# Editing a minibinder against an Mth938-like protein

The target is the Mth938-like domain-containing protein from Methylophaga aminisulfidivorans.

Target sequence: MKLNLEMVSNANQIQSYGDNHIVVRLKEQMGLCEYDSNIVLTADNVYHDIELDNLENISAESMNALKALDPEVIIFATGSGFSPPMQSLVNKFNKLAIGAEFMSLGSACRTYNLLINELRRVVFVKLN

Starting binder: MEELIEEYERIYRIYREFMEEILDELGGSGDNYLKGDPEKERLLARMYVRFFFEFHKVIRELLKELEEEEFRRRR

This is the structural model for those sequences.
């Protein structure tokens, strides 16, 4: 029981979100940070330097950066609404045994926390 | 190829709508989303995660089979 809580608290968790920002409770009680720019979030880190502004033409460098994070799934938070997944991108990730989903920022934040709480390896991609 | 894309998108939309209904039952982030039934919330949260990964297992197999069939057709 207490051990399970410590494992959950040892991960970045999303405390709240708004229209175009998220507030992350950093792991190990490292504090709260607000992000209103494009980021990549995992249980362990926040990344600012992975270029993902154009999902229709993701560079090999960016694909390799995401792959190196060893995700079971990547969640793309694509702004204010649901958008259909791009076949080419979904197929590329599935060939690597990586799931890919696209959803609103709010749904993505809620999903990320649920997956982290089940100790799953998730990559959260915030795109404005 | 167009037909395969349309079928995937249709399946994905149905799945996503179902998952959004579960998220709505769980409530949002914030301080007042605790309901009076934490066991129900725990069950729904586990259902969400289970369906999430089961969907991706199924889709991965489907996409693999469709790609193999298309390759055979083109020779």
């Amino acid at each position: 029981m207490k051990l399970n809580l410590e494992m959950v608290s040892n991960a970045n968790q999303i405390q709240s979100y708004g229209d175009n920002h998220i507030v992350v409770r950093l792991k190990e009680q490292m504090g709260l940070c607000e992000y209103d720019s494009n980021i990549v979030l995992t249980a362990d880190n926040v990344y600012h330097d992975i270029e993902l502004d154009n999902l229709e033409n993701i560079s090999a460098e960016s694909m390799n950066a995401l792959k190196a994070l060893d995700p079971e799934v990547i969640i793309f938070a694509t702004g204010s609404g649901f958008s259909p997944p791009m076949q080419s991108l979904v197929n590329k990730f599935n060939k690597l045994a990586i799931g890919a989903e696209f959803m609103s920022l709010g749904s993505a934040c809620r999903t990320y926390n649920l997956l982290i709480n089940e100790l799953r390896r998730v990559v959260f991609v915030k795109l404005n | 190829m167009e037909e395969l894309i349309e079928e995937y998108e249709r399946i994905y939309r149905i799945y996503r709508e179902f998952m959004e209904e579960i998220l709505d039952e769980l409530g949002g982030s914030g301080d007042n989303y605790l309901k009076g039934d934490p066991e129900k919330e725990r069950l729904l949260a586990r259902m969400y995660v289970r369906f999430f990964f089961e969907f991706h297992k199924v889709i991965r197999e489907l996409l693999k089979e469709l790609e193999e069939e298309e390759f055979r057709r083109r020779r």

All structures and binding effects here are computed predictions, plausible but unmeasured.

## The binder's first helix and its neighbours

Q: The starting binder is the first baseline. What do Ile5→His, Tyr8→Lys and Leu23→Ser do to it? In its first helix, Ile5 rests on target Gln87, Tyr8 grazes Val90, and Leu23 lies against Ser107 and Arg110.

A: This candidate is predicted to bind far worse. It has no reliable placement on the target, so contacts cannot tell us why.

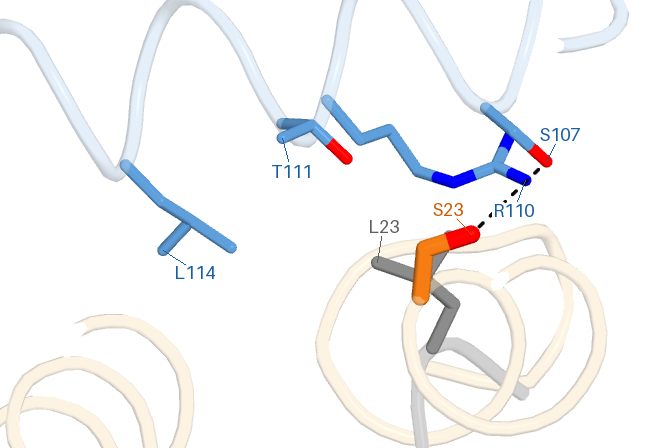
Leu23→Ser, with the old side chain gray, the new one orange, and target Ser107, Arg110, Thr111 and Leu114 blue. Each close-up shows one of several predicted models, with close polar atoms joined by dashes; a bond that most other predictions lack is treated as absent in the text.

Q: What about Tyr8→Met, Glu9→Trp and Leu23→Arg? Tyr8 and Glu9 skim target Val90 and Pro84 respectively, while Leu23 meets Ser107 and Arg110.

A: The modelled interface deteriorates sharply. Trp9 reaches target Gln87 and Val90, but the binder shifts and its Tyr15 loses target Glu101. Arg23 sits near target Arg110, so repulsion between positive charges may contribute.

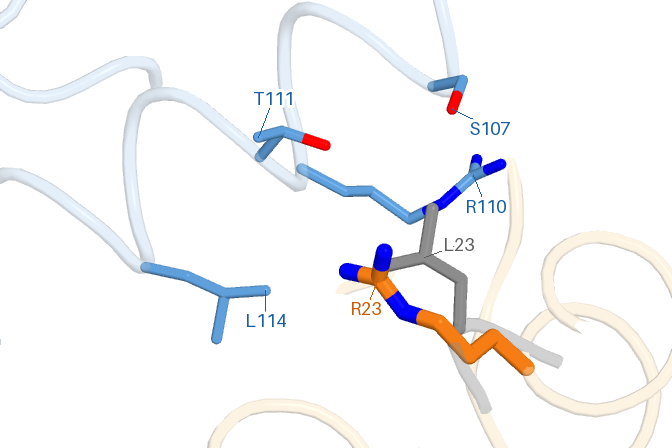
Leu23→Arg beside target Ser107 and Arg110.

Q: How do Leu23→Gly, Tyr48→Arg and Arg60→Asn fare? Leu23 touches target Ser107 and Arg110. On the second helix, Tyr48 hydrogen-bonds to target Thr111 and leans on Leu114, while Arg60 meets Ala97.

A: Predicted binding is much worse, and no dependable pose emerges. The three edits cannot be judged separately.

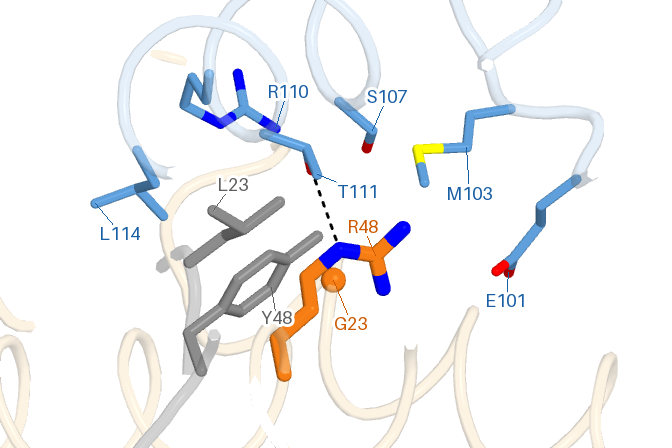
Tyr48→Arg and Leu23→Gly near target Ser107, Arg110, Thr111 and Leu114.

## The centre, around target Glu101

Q: What follows from Asp31→Thr, Asn32→Lys and Phe52→Met? The first two are loop residues without lasting target contacts. Phe52, on the second helix, covers target Val73, Ile75, Glu101, Thr111 and Leu115.

A: The modelled interface improves, and all three edits enter the baseline. Met52 touches just Glu101 and Leu115, binder Arg46 gains target Glu118, and the edited loop residues stay free. Flexible methionine may fit this partly polar patch more easily than a rigid ring, though the loop edits could also matter.

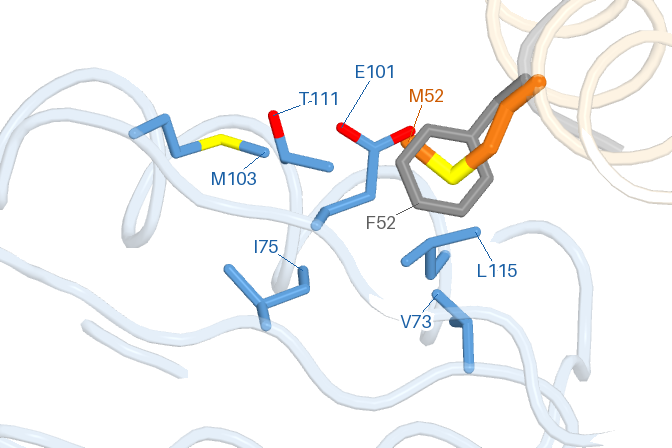
Phe52→Met among target Val73, Ile75, Glu101, Thr111 and Leu115.

Q: And Tyr12→Asn alone? This first-helix tyrosine lies against target Phe82 and Glu101, hydrogen-bonding to Glu101 and the backbone of Phe102.

A: The candidate is predicted to bind better and becomes the baseline. Asn12 only brushes target Gln87 and Val90, and binder Arg16 loses its salt bridge to Glu101. However, binder Tyr8 now hydrogen-bonds to target Asn91, and binder Glu9 meets Gln87. Removing the ring may let the helix settle against this stretch of the target.

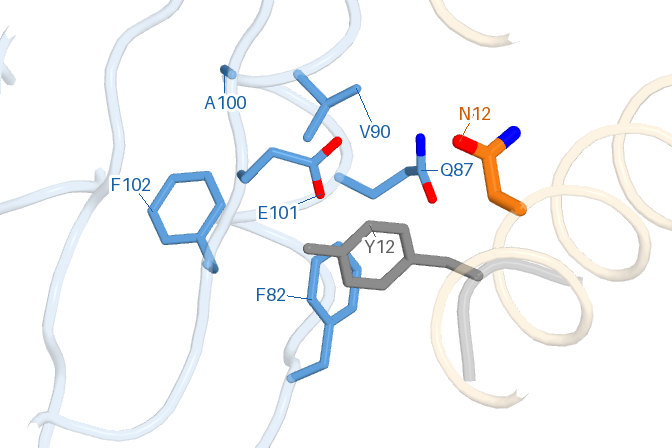
Tyr12→Asn with target Phe82, Gln87, Val90, Glu101 and Phe102.

## The second helix, near target Asn94

Q: What does Arg60→Glu do? The binder's arginine now hydrogen-bonds to target Asn94 and rests against it and Ala97.

A: The modelled interface deteriorates greatly. Glu60 keeps Ala97 but loses Asn94, suggesting that a shorter, negative side chain suits this site poorly.

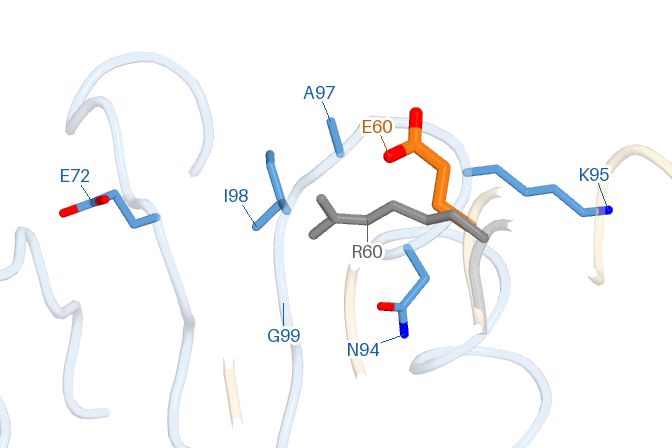
Arg60→Glu near target Glu72, Asn94 and Ala97.

Q: What happens with Leu34→Pro, Arg60→Gln and Leu63→Tyr? Loop residue Leu34 has no regular partner, Arg60 engages target Asn94 and Ala97, and Leu63 touches Asn91.

A: This candidate is predicted to bind far worse. Gln60 preserves the arginine's contacts and Tyr63 adds target Lys95, but binder Tyr8 no longer nestles against Asn91. Lost charge at 60 or added bulk at 63 could be responsible.

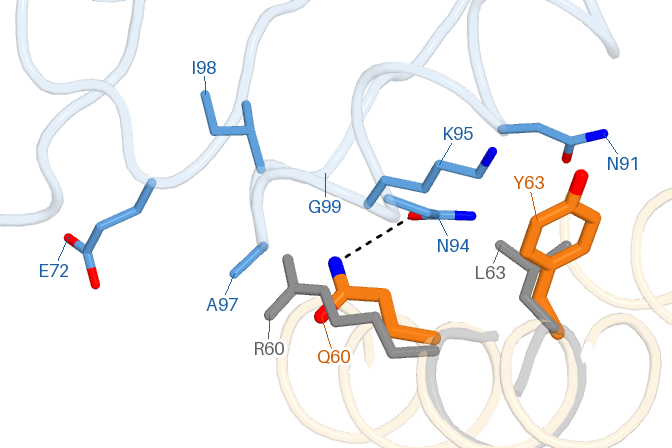
Arg60→Gln and Leu63→Tyr facing target Asn91, Asn94, Lys95 and Ala97.

Q: Suppose Leu34→Pro and Leu63→Tyr come with Val49→Ile instead? Leu34 is unengaged, Leu63 meets target Asn91, and second-helix Val49 sits against Leu114, Leu115 and Glu118.

A: Predicted binding is again far worse. Ile49 keeps the same partners, while Tyr63 hydrogen-bonds to target Gln87. Binder Tyr8 and Glu9 lose their respective holds on Asn91 and Gln87, so the new ring may be displacing them.

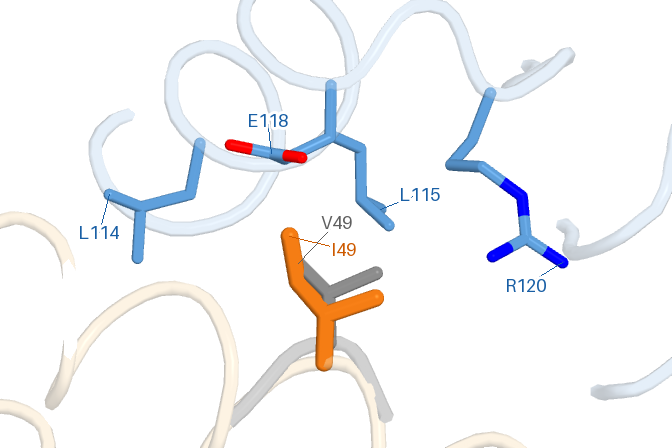
Val49→Ile beside target Leu114, Leu115 and Glu118.

## The binder's loop and second helix

Q: What does Leu34→Pro do by itself, at a loop position with no lasting target contact?

A: Predicted binding is about the same, and the baseline stays. Pro34 is also unengaged, which points to its companion edits as the cause of the previous two losses.

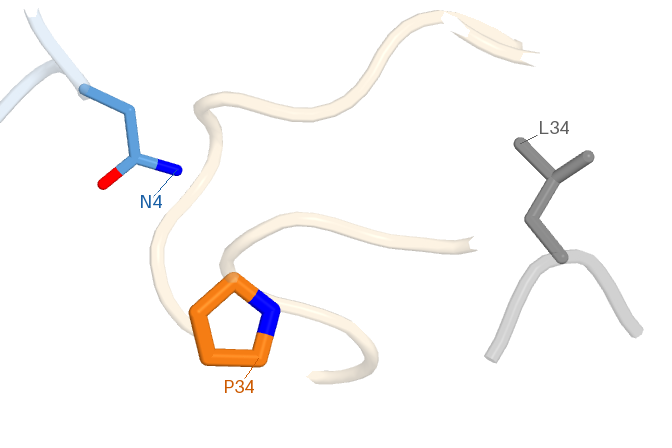
Leu34→Pro with target Asn4, the old binder laid onto the new pose.

Q: How about Leu44→Ile, at a second-helix position that has no steady partner on the target?

A: The modelled interface holds level, and the edit is not kept. Binder Arg46 picks up target Glu118, but Ile44 stays clear, so this mild swap probably matters little.

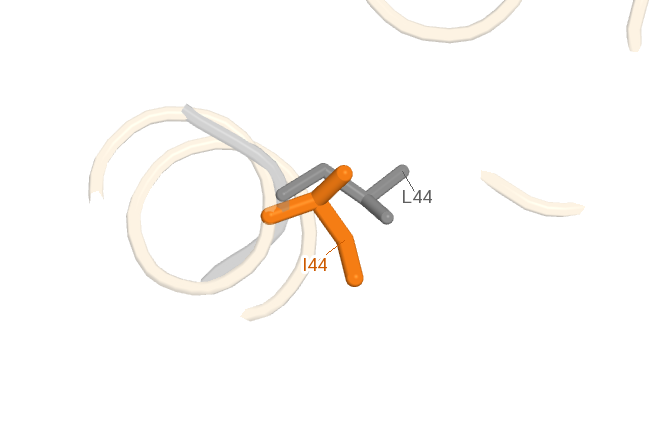
Leu44→Ile, with no target residue close enough to draw.

Q: What comes of Met52→Ile, where the methionine touches target Glu101 and Leu115?

A: Binding is expected to be much the same, so Met52 stays. Ile52 retains only Leu115, and binder His56 loses target Val73. The site seems to tolerate either medium-sized hydrophobic side chain.

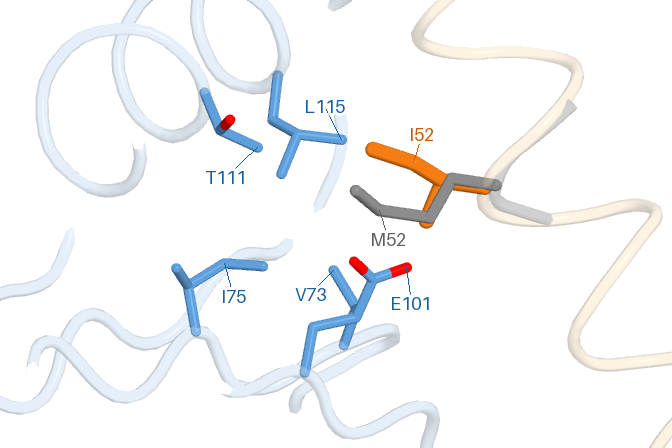
Met52→Ile among target Val73, Glu101 and Leu115.

Q: And Ser29→Ala and Tyr33→Glu in the loop, with Glu54→Ala on the second helix? None of the old residues consistently touches the target.

A: The prediction hardly moves, and the baseline stands. Ala29 grazes target Arg110 and the others remain free, consistent with positions peripheral to the interface.

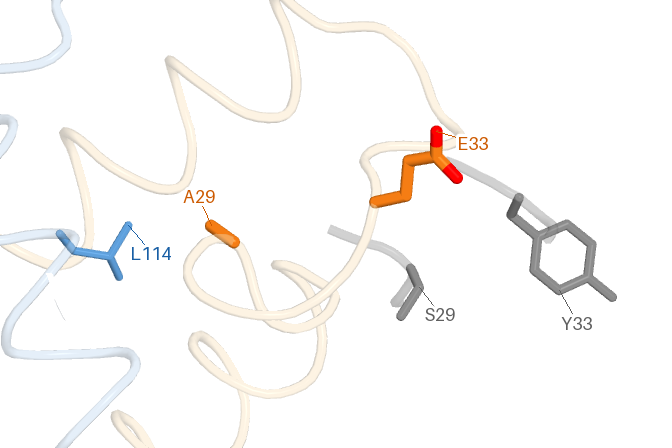
Ser29→Ala and Tyr33→Glu with target Leu114, the old binder laid onto the new pose.

## Along the target's helices

Q: What is the effect of Glu20→Asp, Tyr48→Asn and Leu63→Gln? First-helix Glu20 skims target Ser107, Tyr48 engages Thr111 and Leu114, and Leu63 meets Asn91.

A: The candidate is predicted to bind much worse and cannot be placed with confidence. Losing the ring at 48 is a plausible cause, but there are no contacts to confirm it.

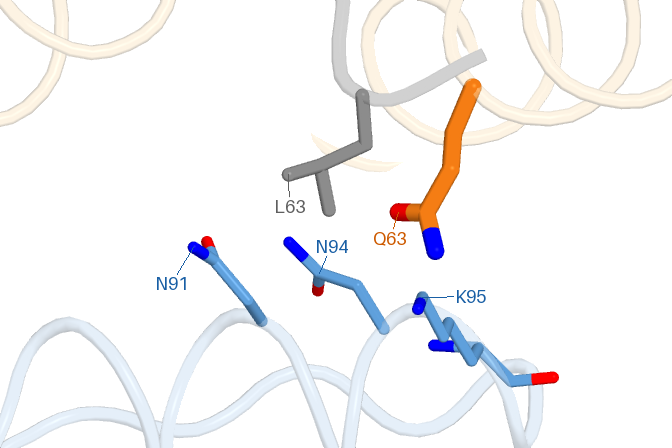
Leu63→Gln near target Asn91, Asn94 and Lys95.

Q: How do Leu23→Glu, Ala45→Thr and Ile59→Leu compare? Leu23 lies on target Ser107 and Arg110, its backbone hydrogen-bonded to the latter. On the second helix, Ala45 brushes target Leu114 and Ile59 meets Asn94.

A: The modelled interface deteriorates severely. The binder shifts, with Glu23 hydrogen-bonding to target Ser104, Thr45 meeting Arg110 and Leu59 keeping Asn94. Binder Tyr48 loses target Thr111, and the new contacts apparently fail to compensate.

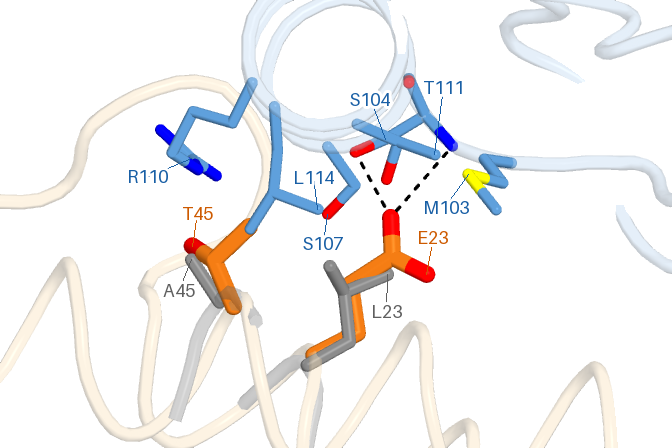
Leu23→Glu and Ala45→Thr near target Ser104, Arg110 and Thr111, the old binder laid onto the new pose.

Q: What about Leu26→Tyr, Ala45→Ser and Met52→Ile? First-helix Leu26 and second-helix Ala45 lightly touch target Leu114, while Met52 contacts Glu101 and Leu115.

A: Predicted binding is far worse. Tyr26 finds no stable partner, Ser45 still skims Leu114, and Ile52 only grazes target Glu101 and Thr111. Since Ile52 is tolerated alone, the edits near Leu114, or the combination, are the likelier cause.

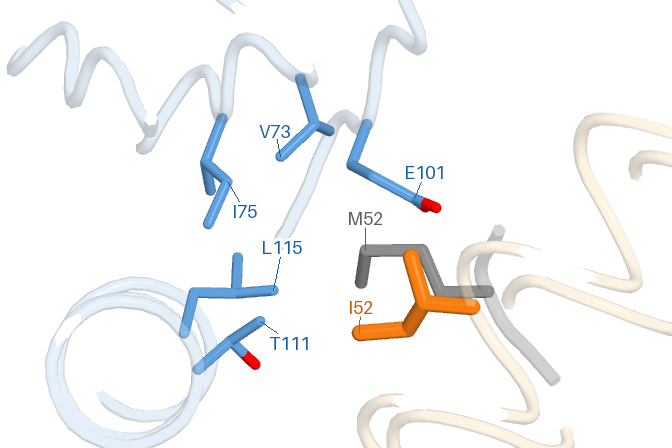
Met52→Ile with target Glu101, Thr111 and Leu115.

Q: What does Val49→Ile do alone, against target Leu114, Leu115 and Glu118?

A: The modelled interface is essentially unchanged, and Val49 stays. Ile49 has the same partners. With this edit and Leu34→Pro each neutral, Leu63→Tyr becomes the main suspect in the candidate that combines all three.

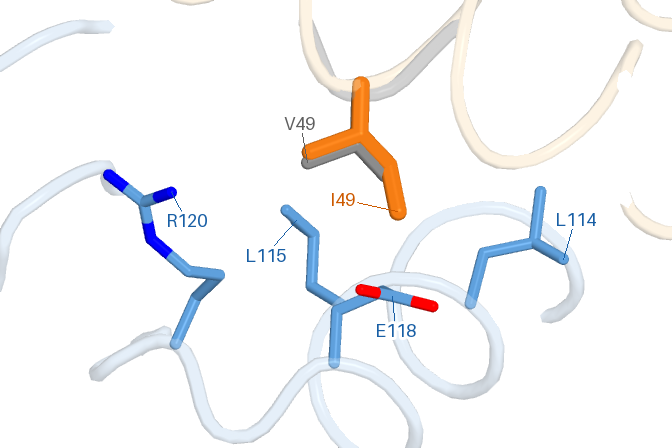
Val49→Ile facing target Leu114, Leu115, Glu118 and Arg120.

Q: What if Val49→Ile joins Pro38→Ser and Arg60→Gln? Pro38, early in the second helix, is unengaged. Val49 meets target Leu114, Leu115 and Glu118, and Arg60 holds Asn94 and Ala97.

A: This candidate is predicted to bind worse. All the edited positions keep their contact patterns, which leaves the decline unexplained, though the arginine's charge may matter.

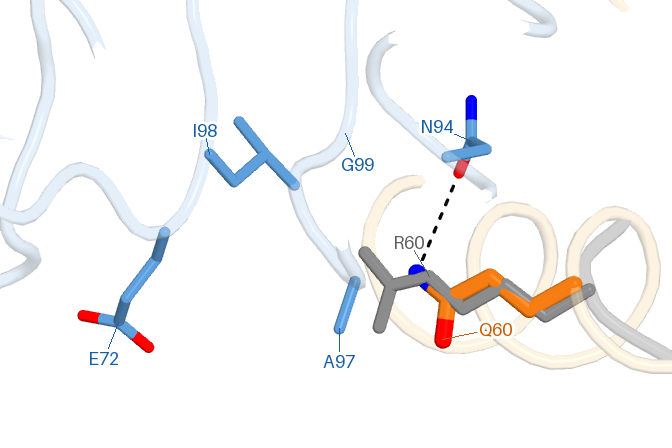
Arg60→Gln near target Glu72, Asn94 and Ala97.

Q: How does Arg60→Gln fare with Glu20→Arg and Asp24→Glu? Arg60 holds target Asn94 and Ala97, while first-helix Glu20 and Asp24 skim target Ser107 and Arg110 respectively.

A: The modelled interface deteriorates. Arg20 and Glu24 have no lasting partners, and Gln60 keeps the hydrogen bond to Asn94. That bond alone may not replace arginine, although Arg60→Gln is never tested by itself.

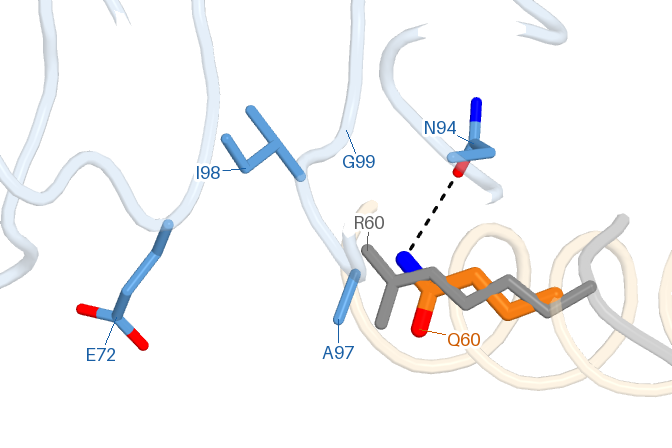
Arg60→Gln beside target Asn94, Ala97 and Gly99.

## The whole interface

The best design carries Tyr12→Asn, Asp31→Thr, Asn32→Lys and Phe52→Met. It is predicted to bind far better than the start, with a confidently modelled interface.

Final binder: MEELIEEYERINRIYREFMEEILDELGGSGTKYLKGDPEKERLLARMYVRFMFEFHKVIRELLKELEEEEFRRRR

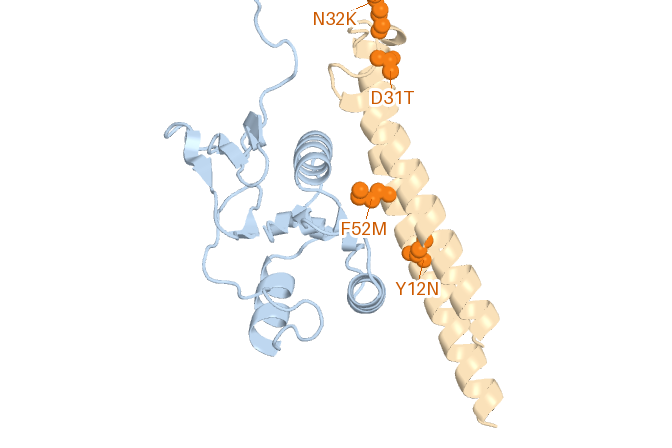
The final complex, with the target pale blue, the binder pale orange and the changed side chains as orange spheres.

The predictions favor a binder whose two helices span several target patches. At one end, binder Leu23 lies against target Ser107 and Arg110, and Tyr48 offers a ring and a hydrogen bond to Thr111. Every candidate replacing either is predicted to bind far worse, though always alongside other edits.

In the centre, target Leu115 is covered by hydrophobic binder residues: valine or isoleucine at 49, methionine or isoleucine at 52, and Phe53. Binder Tyr15 and His56, which like Phe53 are never edited, hydrogen-bond to target Glu101.

At the other end, the predictions favor asparagine over tyrosine at binder position 12, with Tyr8 and Glu9 reaching target Asn91 and Gln87. Binder Ile59 and the long, positive Arg60 meet target Asn94, and Leu63 meets Asn91. The computed results argue against an acid at 60 and, less directly, against neutral amides there, a bulky ring at 63, or glycine and polar side chains at 23. Extra contacts alone do not ensure better predicted binding, especially when they displace existing ones.